A lysine near the start of a helix, just after a proline, projected from the site in question on the RNA polymerase alpha subunit C-terminal domain-containing protein of Macrococcus.

Target sequence: MKLEHVSNTLLKQVNKMELPKISKPALRALGSINVKTLEDVTKYSEAELLALHGFGPKAIRILKEVMEEQGLKFKEE

The binder was an antibody Fv, numbered here sequentially along each chain.

Starting design: VH: QVQLQQPGAELVKPGASVKLSCKASGYTFTSKRIHWVKQRPGHGLEWIGEIDIDSGIPNYNEKIQKKATLTADKSSSTAFMQLSSLTSEDSAVYYCARIEYYTGDSVWGAGTTVTVSS VL: DILLTQSPAILSVSPGERVSFSCRASQSIDKELHWYQQRTNGSPRLLIKYATESVSGIPSRFSGSGSGTDFTLSINSVESEDIANYYCQQLDDFPLTFGSGTKLEIK

The two are predicted to dock like this:
């Protein structure tokens, strides 16, 4: 199936599942646990992410905001 | 309204350990993360770390010598900080605080004054 | 570590004067900065969050401005109860850090 058959709604959903712009150290921290999309973030709690080396309070604040906009939640702590 | 209760003072001997408590209470408890801050006269405020009460997962200030161990008891909504191998440099006021990363709101305990004296 | 430099160490003003507190960050922290008041023998009290946002229960004479590296806390008409130390705190990255403080004195 070619990409051009994907609806505009599905393409918006795929784009909204991208990680927001956060610092390079925070991106590396998420990469170390194979988190590459907002959906992957839902596998982890805030506390688990904040314990990662390089992942900071600004990054979690940005993630919380974007997660809320997409109706996604962190894993329950 | 969230409140953080800390004992007022602890007098301890050099080389000993002390366990400080911070009991959270209130009508709304949206963040269960408790921060610990040390204040020595003439040295300002130093962030020690934080702990999530529900998971018990701590996050420490990696830039200072580890002196503290953070734990939590979910059932009593209480965070603890154990300070080990105490010296006179550990004499300080130790605050617990809730500092919310999304809203920016914070609530602070009254602080526990630790005096290390022979 | 993100260093926060507060200047001056002591501000001496008369009642009713406008006063401003400076906090400079060693790198850009966008708006990730809080201001606290600490009276003698008291706990830190949040005055301003995220550089400019008001806090419920704080008198309107307190305001914050700035972003990036330069931040200002202002009291537009100082009152005697404002005698305290004032600290900035950054929440951009770990470890969380505080400025060394500015003491406000009333002449």
């Amino acid at each position: 199936m070619k990409l051009e058959h994907v609806s505009n709604t599905l393409l918006k959903q795929v784009n909204k599942m991208e990680l927001p712009k956060i610092s390079k150290p925070a991106l590396r921290a998420l990469g170390s646990i194979n988190v590459k999309t907002l959906e992957d973030v839902t596998k982890y709690s805030e506390a688990e992410l904040l314990a990662l080396h390089g992942f900071g309070p600004k990054a979690i604040r940005i993630l919380k905001e974007v997660m809320e906009e997409q109706g996604l939640k962190f894993k329950e702590e | 309204q969230v409140q953080l209760q800390q004992p007022g003072a602890e007098l301890v001997k050099p080389g000993a350990s002390v366990k400080l408590s911070c009991k959270a209470s209130g009508y709304t408890f949206t963040s269960k993360r408790i921060h610990w801050v040390k204040q020595r006269p003439g040295h300002g405020l130093e962030w020690i770390g934080e702990i999530d009460i529900d998971s018990g997962i701590p996050n420490y200030n990696e830039k200072i010598q580890k002196k503290a161990t953070l734990t939590a008891d979910k059932s009593s909504s209480t965070a603890f900080m154990q300070l080990s191998s105490l010296t006179s440099e550990d004499s300080a006021v130790y605050y617990c605080a809730r500092i919310e990363y999304y809203t920016g709101d914070s609530v602070w305990g009254a602080g526990t004054t630790v005096t290390v004296s022979s | 570590d993100i260093l926060l430099t507060q200047s001056p160490a002591i501000l001496s003003v008369s009642p009713g004067e406008r006063v401003s507190f400076s906090c400079r960050a060693s790198q850009s922290i966008d708006k990730e900065l809080h201001w606290y008041q600490q009276r003698t023998n008291g706990s830190p009290r949040l005055l301003i969050k995220y550089a400019t946002e008001s806090v419920s229960g704080i008198p309107s004479r307190f305001s914050g401005s700035g972003s990036g590296t330069d931040f200002t806390l202002s009291i537009n008409s100082v009152e005697s109860e404002d005698i305290a130390n004032y600290y900035c705190q950054q929440l951009d990255d770990f470890p969380l850090t505080f400025g060394s403080g500015t003491k406000l004195e009333i002449k």

All structures and outcomes were computed, and none was confirmed by experiment.

That lysine, target Lys58, formed salt bridges with light Asp30 and Asp92, while target Arg61 paired with light Glu32. Nearby, heavy Tyr101 and light Phe94 covered target Leu50 and Pro57, and heavy CDR-H2 lay against target Ala47, Glu48 and Glu77. Each variant was made from, and compared with, the best design so far, called the incumbent.

Heavy Ile57Val ranked far worse than the starting design. The isoleucine, in CDR-H2, had rested on target Ala47 and Glu48. Valine is one carbon smaller and may have left a gap, but the complex was too uncertain to show new contacts.

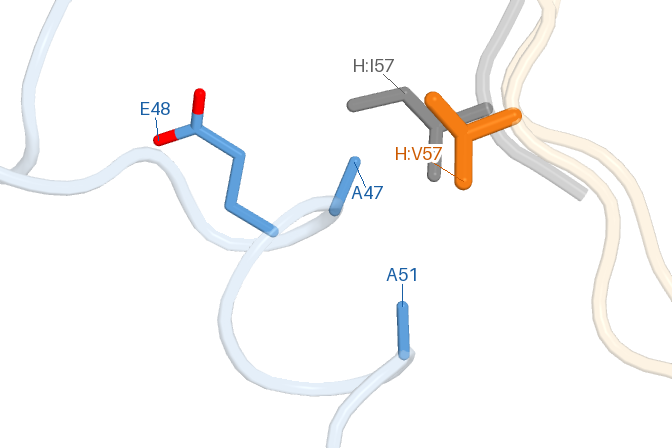
Heavy Ile57Val, with the old side chain in gray, the new one in orange and target Ala47, Glu48 and Ala51 in blue. These views use one predicted model apiece and draw its polar contacts as dashes; the text follows the consensus of the predictions, so the two can differ.

Light Phe94Trp lowered predicted affinity sharply. This CDR-L3 phenylalanine had lain across target Leu50, Gly56 and Pro57, and the variant could not be placed reliably. The exposed backbone of a glycine lets a ring approach closely, and the larger indole perhaps did not fit there.

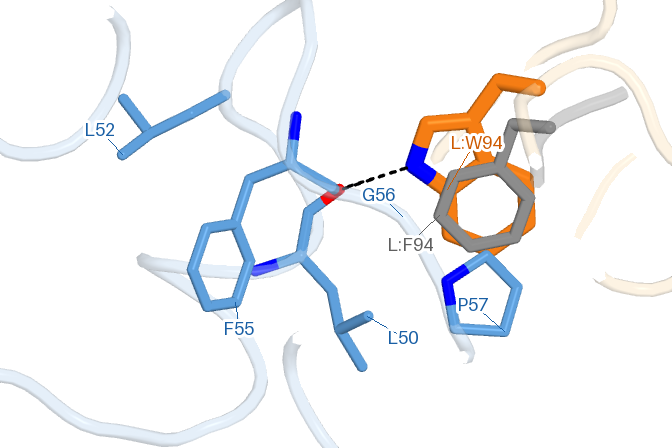
Light Phe94Trp beside target Leu50, Gly56 and Pro57.

With light Glu32Met, the design ranked far worse. The CDR-L1 glutamate had touched target Lys58 and formed a salt bridge with target Arg61. Methionine has similar reach but no charge, so loss of the ion pair was a likely cause, although no dependable pose emerged.

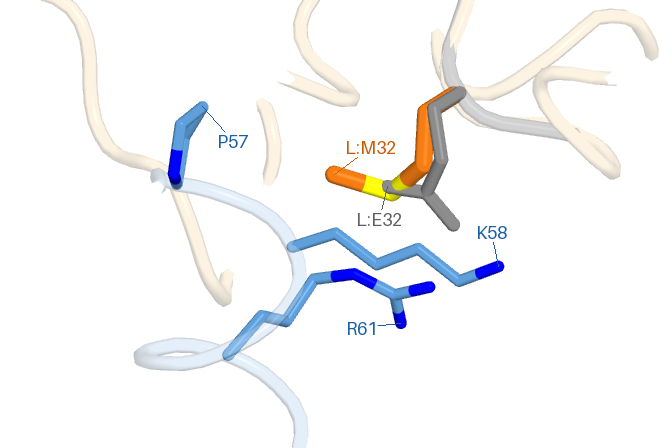
Light Glu32Met laid onto the earlier pose, with target Pro57, Lys58 and Arg61.

Heavy Ile53Leu ranked better and became the incumbent. Neither side chain made steady contact with the target from this CDR-H2 position, and neighbouring heavy Asp52 stopped packing against target Glu77. Moving the side chain's branch point may have adjusted the loop, but the contacts did not clearly explain the gain.

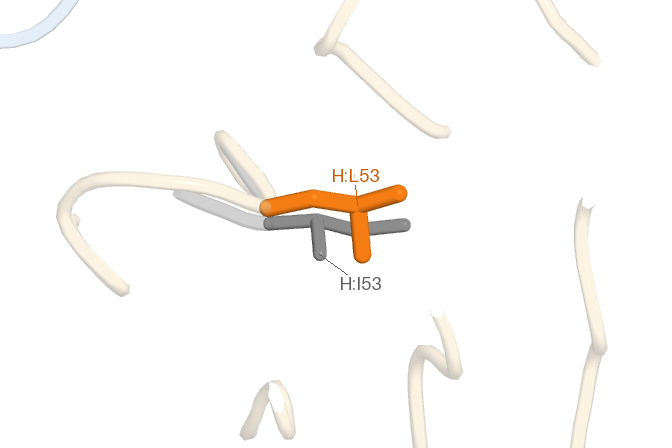
Heavy Ile53Leu, with no target residue close enough to draw.

Predicted affinity was much lower for heavy Lys32Thr. The CDR-H1 lysine had only grazed target Glu76, and the variant's placement was uncertain. So faint a contact hardly accounted for the loss, though longer-range attraction to the target's acidic tail may have mattered.

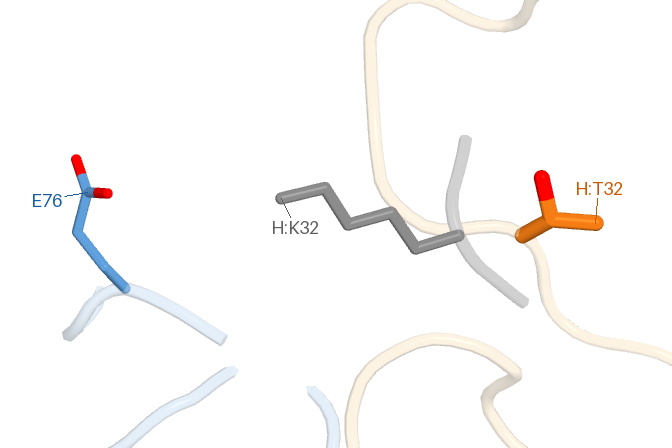
Heavy Lys32Thr near target Glu76.

Light Asp30Lys ranked far worse. It exchanged the CDR-L1 aspartate paired with target Lys58 for a positive side chain, presumably turning attraction into repulsion. No trustworthy arrangement of the complex resulted.

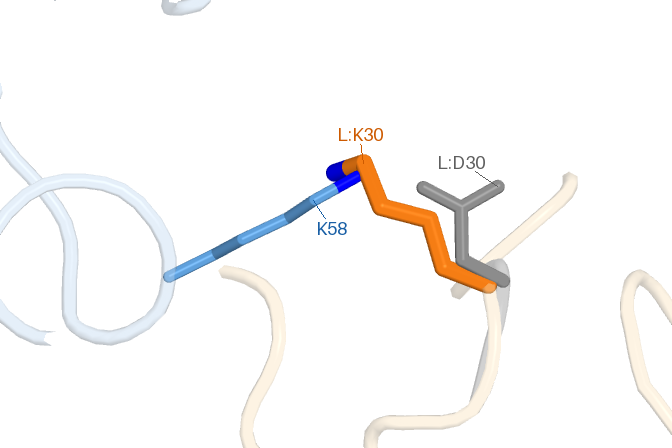
Light Asp30Lys laid onto the earlier pose, with target Lys58.

Heavy Ile57Phe brought a large fall in predicted affinity. Where isoleucine had packed against target Ala47 and Glu48, phenylalanine merely brushed the alanine. A flat, rigid ring seemed to suit this helix surface less than a branched aliphatic chain.

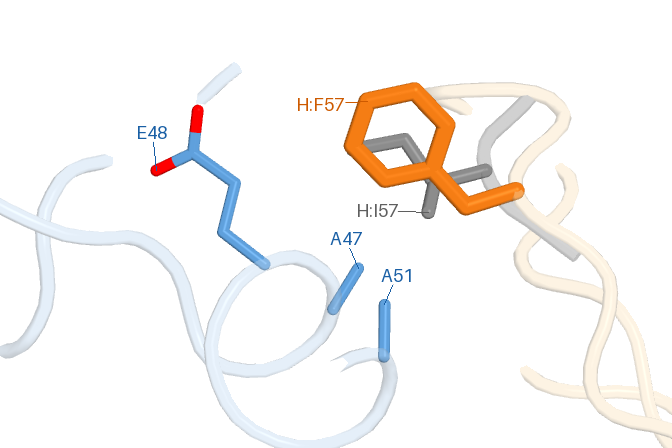
Heavy Ile57Phe beside target Ala47, Glu48 and Ala51.

The heavy Tyr101Leu variant ranked far worse. From CDR-H3, the tyrosine had spanned target Leu50, Pro57 and Ile60. Leucine, though hydrophobic, probably could not cover so broad a patch, but its own contacts could not be modelled with confidence.

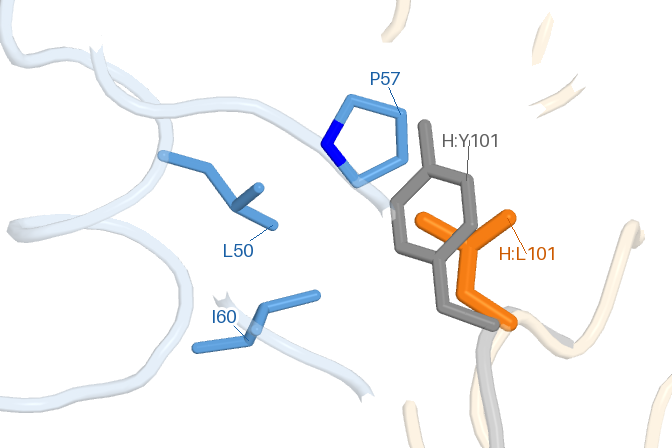
Heavy Tyr101Leu laid onto the earlier pose, with target Leu50, Pro57 and Ile60.

Light Leu91Ile raised predicted affinity and joined heavy Leu53 in the incumbent. Both side chains only skimmed target Pro57 and Lys58, but the next residue in CDR-L3, light Asp92, gained a backbone-to-backbone hydrogen bond with that lysine. Isoleucine branches close to the main chain and restricts its movement, which may have positioned the loop for this bond.

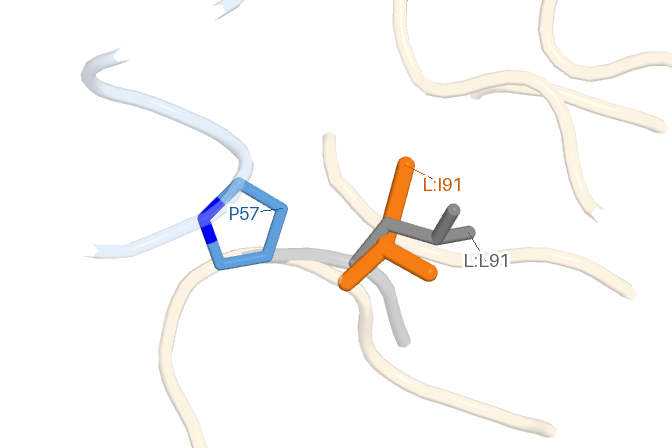
Light Leu91Ile near target Pro57.

For light Asp30Tyr, predicted affinity was far lower. The replacement removed the carboxylate that had paired with target Lys58, and left the pose in doubt. Since a neutral ring and a positive lysine had both fared badly here, the small acidic side chain itself appeared valuable.

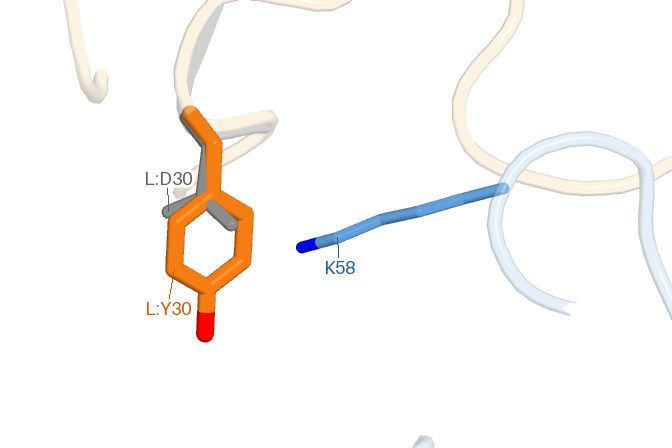
Light Asp30Tyr laid onto the earlier pose, with target Lys58.

Heavy Ser55Arg ranked worse. The CDR-H2 serine had rested against target Glu77. Arginine kept that contact, packed against target Ser45, and hydrogen-bonded to both that serine and the glutamate's backbone. Meanwhile, heavy Asp54 lost its packing with target Glu77, and heavy Asp52 no longer sat near that like charge. These mostly favorable-looking changes did not explain the result; immobilizing and desolvating a long charged side chain may have cost more than the new bonds returned.

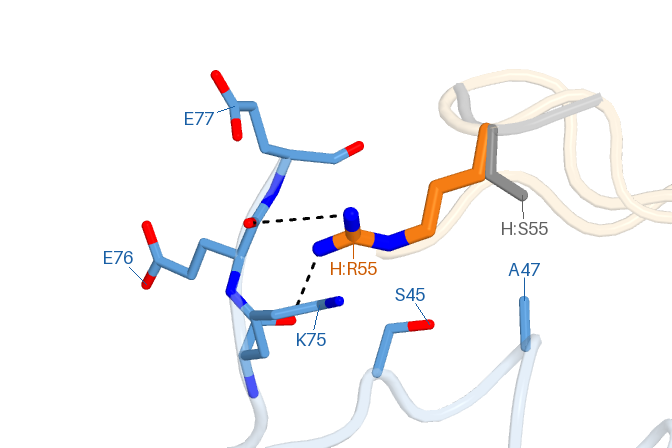
Heavy Ser55Arg among target Ser45, Ala47 and Glu77.

Heavy Ile57Phe, tried again now that the incumbent carried light Ile91, ranked worse. This time the ring packed against target Ala47 and Glu48, as isoleucine did, and the loss was less severe. Touching the same residues apparently did not amount to fitting them equally well.

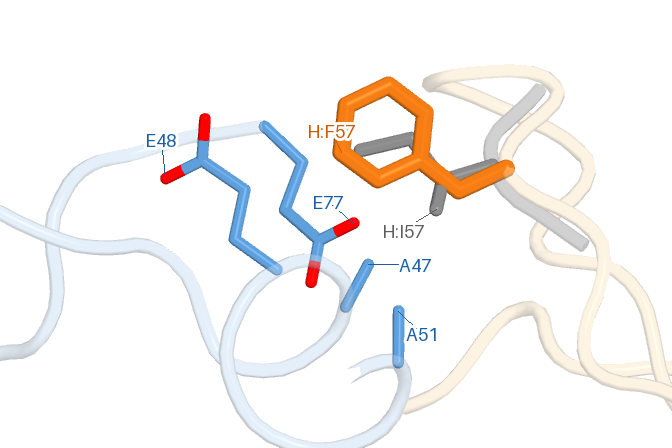
Heavy Ile57Phe with target Ala47, Glu48, Ala51 and Glu77.

Light Tyr50Asn left predicted affinity much lower. The CDR-L2 tyrosine had leaned on target Arg61, whereas asparagine found no lasting partner. Light Glu32 also stopped packing against target Lys58, and light Lys31 no longer lay near target Arg61. An aromatic face suits arginine's flat, charged end, and losing it seemingly outweighed any relief from repulsion.

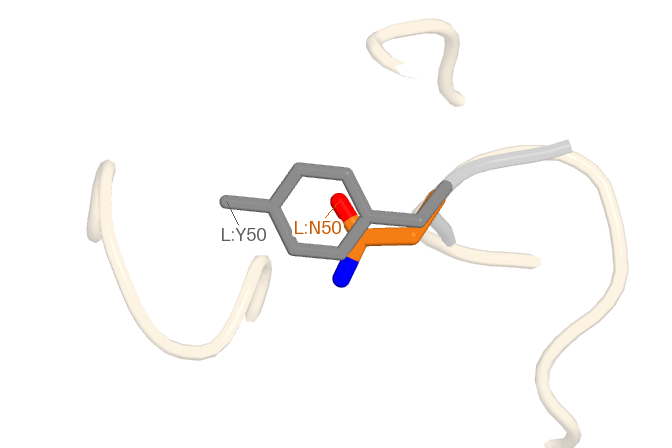
Light Tyr50Asn, with the old binder laid onto the new pose and no target residue close enough to draw.

Light Ile91Met ranked about level with the incumbent, so isoleucine stayed. Methionine settled against target Pro57, which isoleucine had only grazed, yet the closer contact brought no evident advantage.

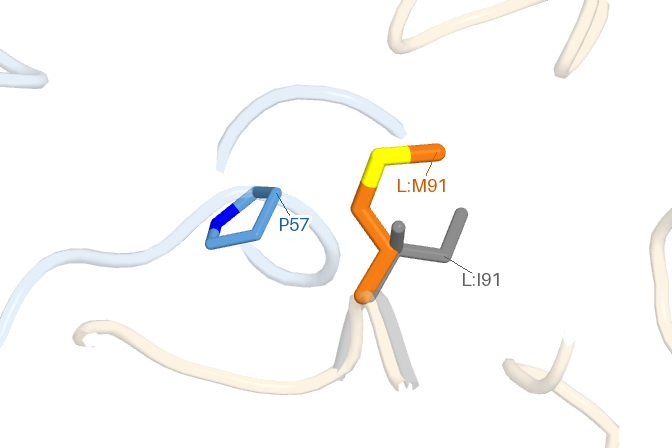
Light Ile91Met beside target Pro57.

Light Asp93Thr gave higher predicted affinity and was carried forward. The CDR-L3 aspartate had lightly touched target Gly54, Gly56 and Pro57; threonine brushed only the proline, and heavy Asp54 lost its packing with target Glu77. No added contact explained the gain. Possibly it helped to remove an unpaired charge beside an uncharged surface.

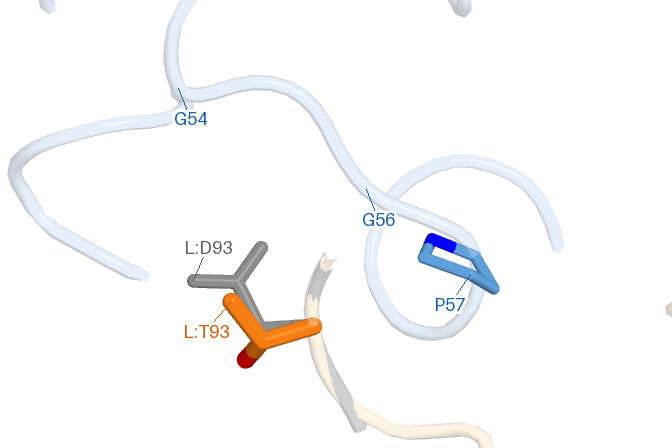
Light Asp93Thr near target Gly54, Gly56 and Pro57.

Heavy Asp54Asn left the ranking essentially unchanged and was not kept. In CDR-H2, the neutral amide packed against target Glu77, which aspartate had scarcely reached. Removing a like charge may have allowed the approach, but this edge contact seemed to count for little.

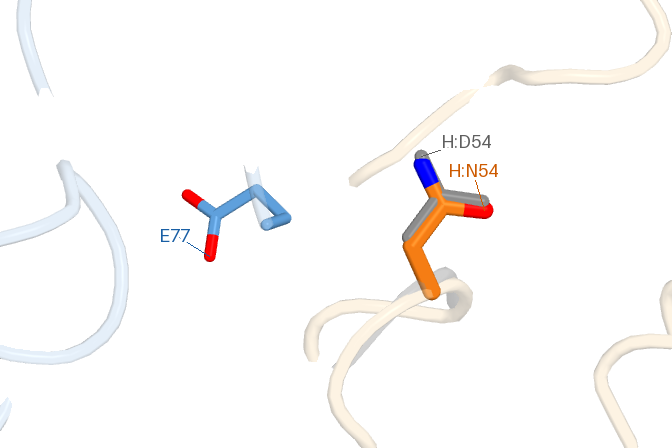
Heavy Asp54Asn beside target Glu77.

The best design combined heavy Ile53Leu, light Leu91Ile and light Asp93Thr. It ranked far better than the start, and its interface was predicted with confidence.

Final design: VH: QVQLQQPGAELVKPGASVKLSCKASGYTFTSKRIHWVKQRPGHGLEWIGEIDLDSGIPNYNEKIQKKATLTADKSSSTAFMQLSSLTSEDSAVYYCARIEYYTGDSVWGAGTTVTVSS VL: DILLTQSPAILSVSPGERVSFSCRASQSIDKELHWYQQRTNGSPRLLIKYATESVSGIPSRFSGSGSGTDFTLSINSVESEDIANYYCQQIDTFPLTFGSGTKLEIK

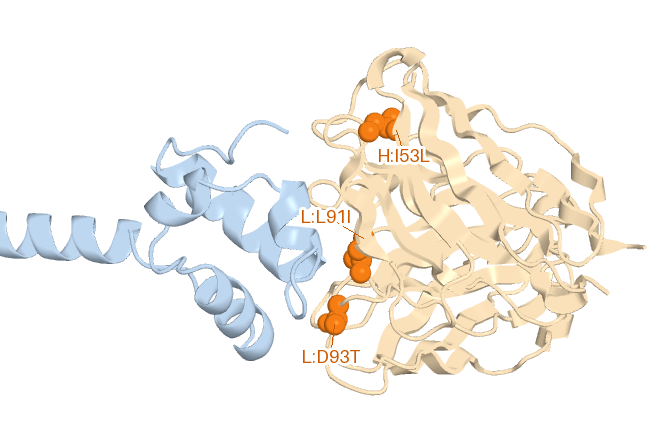
The final complex, with the target in pale blue, the binder in pale orange and side chains differing from the start as orange spheres.

Overall, the predictions favored fitted hydrophobic side chains beside acidic partners for the target's basic helix. Heavy Tyr101 and light Phe94 supplied rings for target Leu50 and Pro57, while heavy Ile57 suited target Ala47 and Glu48 better than valine or phenylalanine did. Target Lys58 and Arg61 were best met by acids at light positions 30 and 32 and an aromatic ring at light position 50. The salt bridges from light Asp92 to target Lys58 and from heavy Arg33 to target Glu46 persisted, though no variant tested them.

The gains in predicted affinity came at positions with little direct contact: leucine at heavy 53, isoleucine at light 91 (where methionine did about as well) and threonine at light 93. The predictions argued against removing the paired acids, resizing the fitted side chains, exchanging heavy Lys32 for threonine, or adding contacts through an arginine at heavy 55.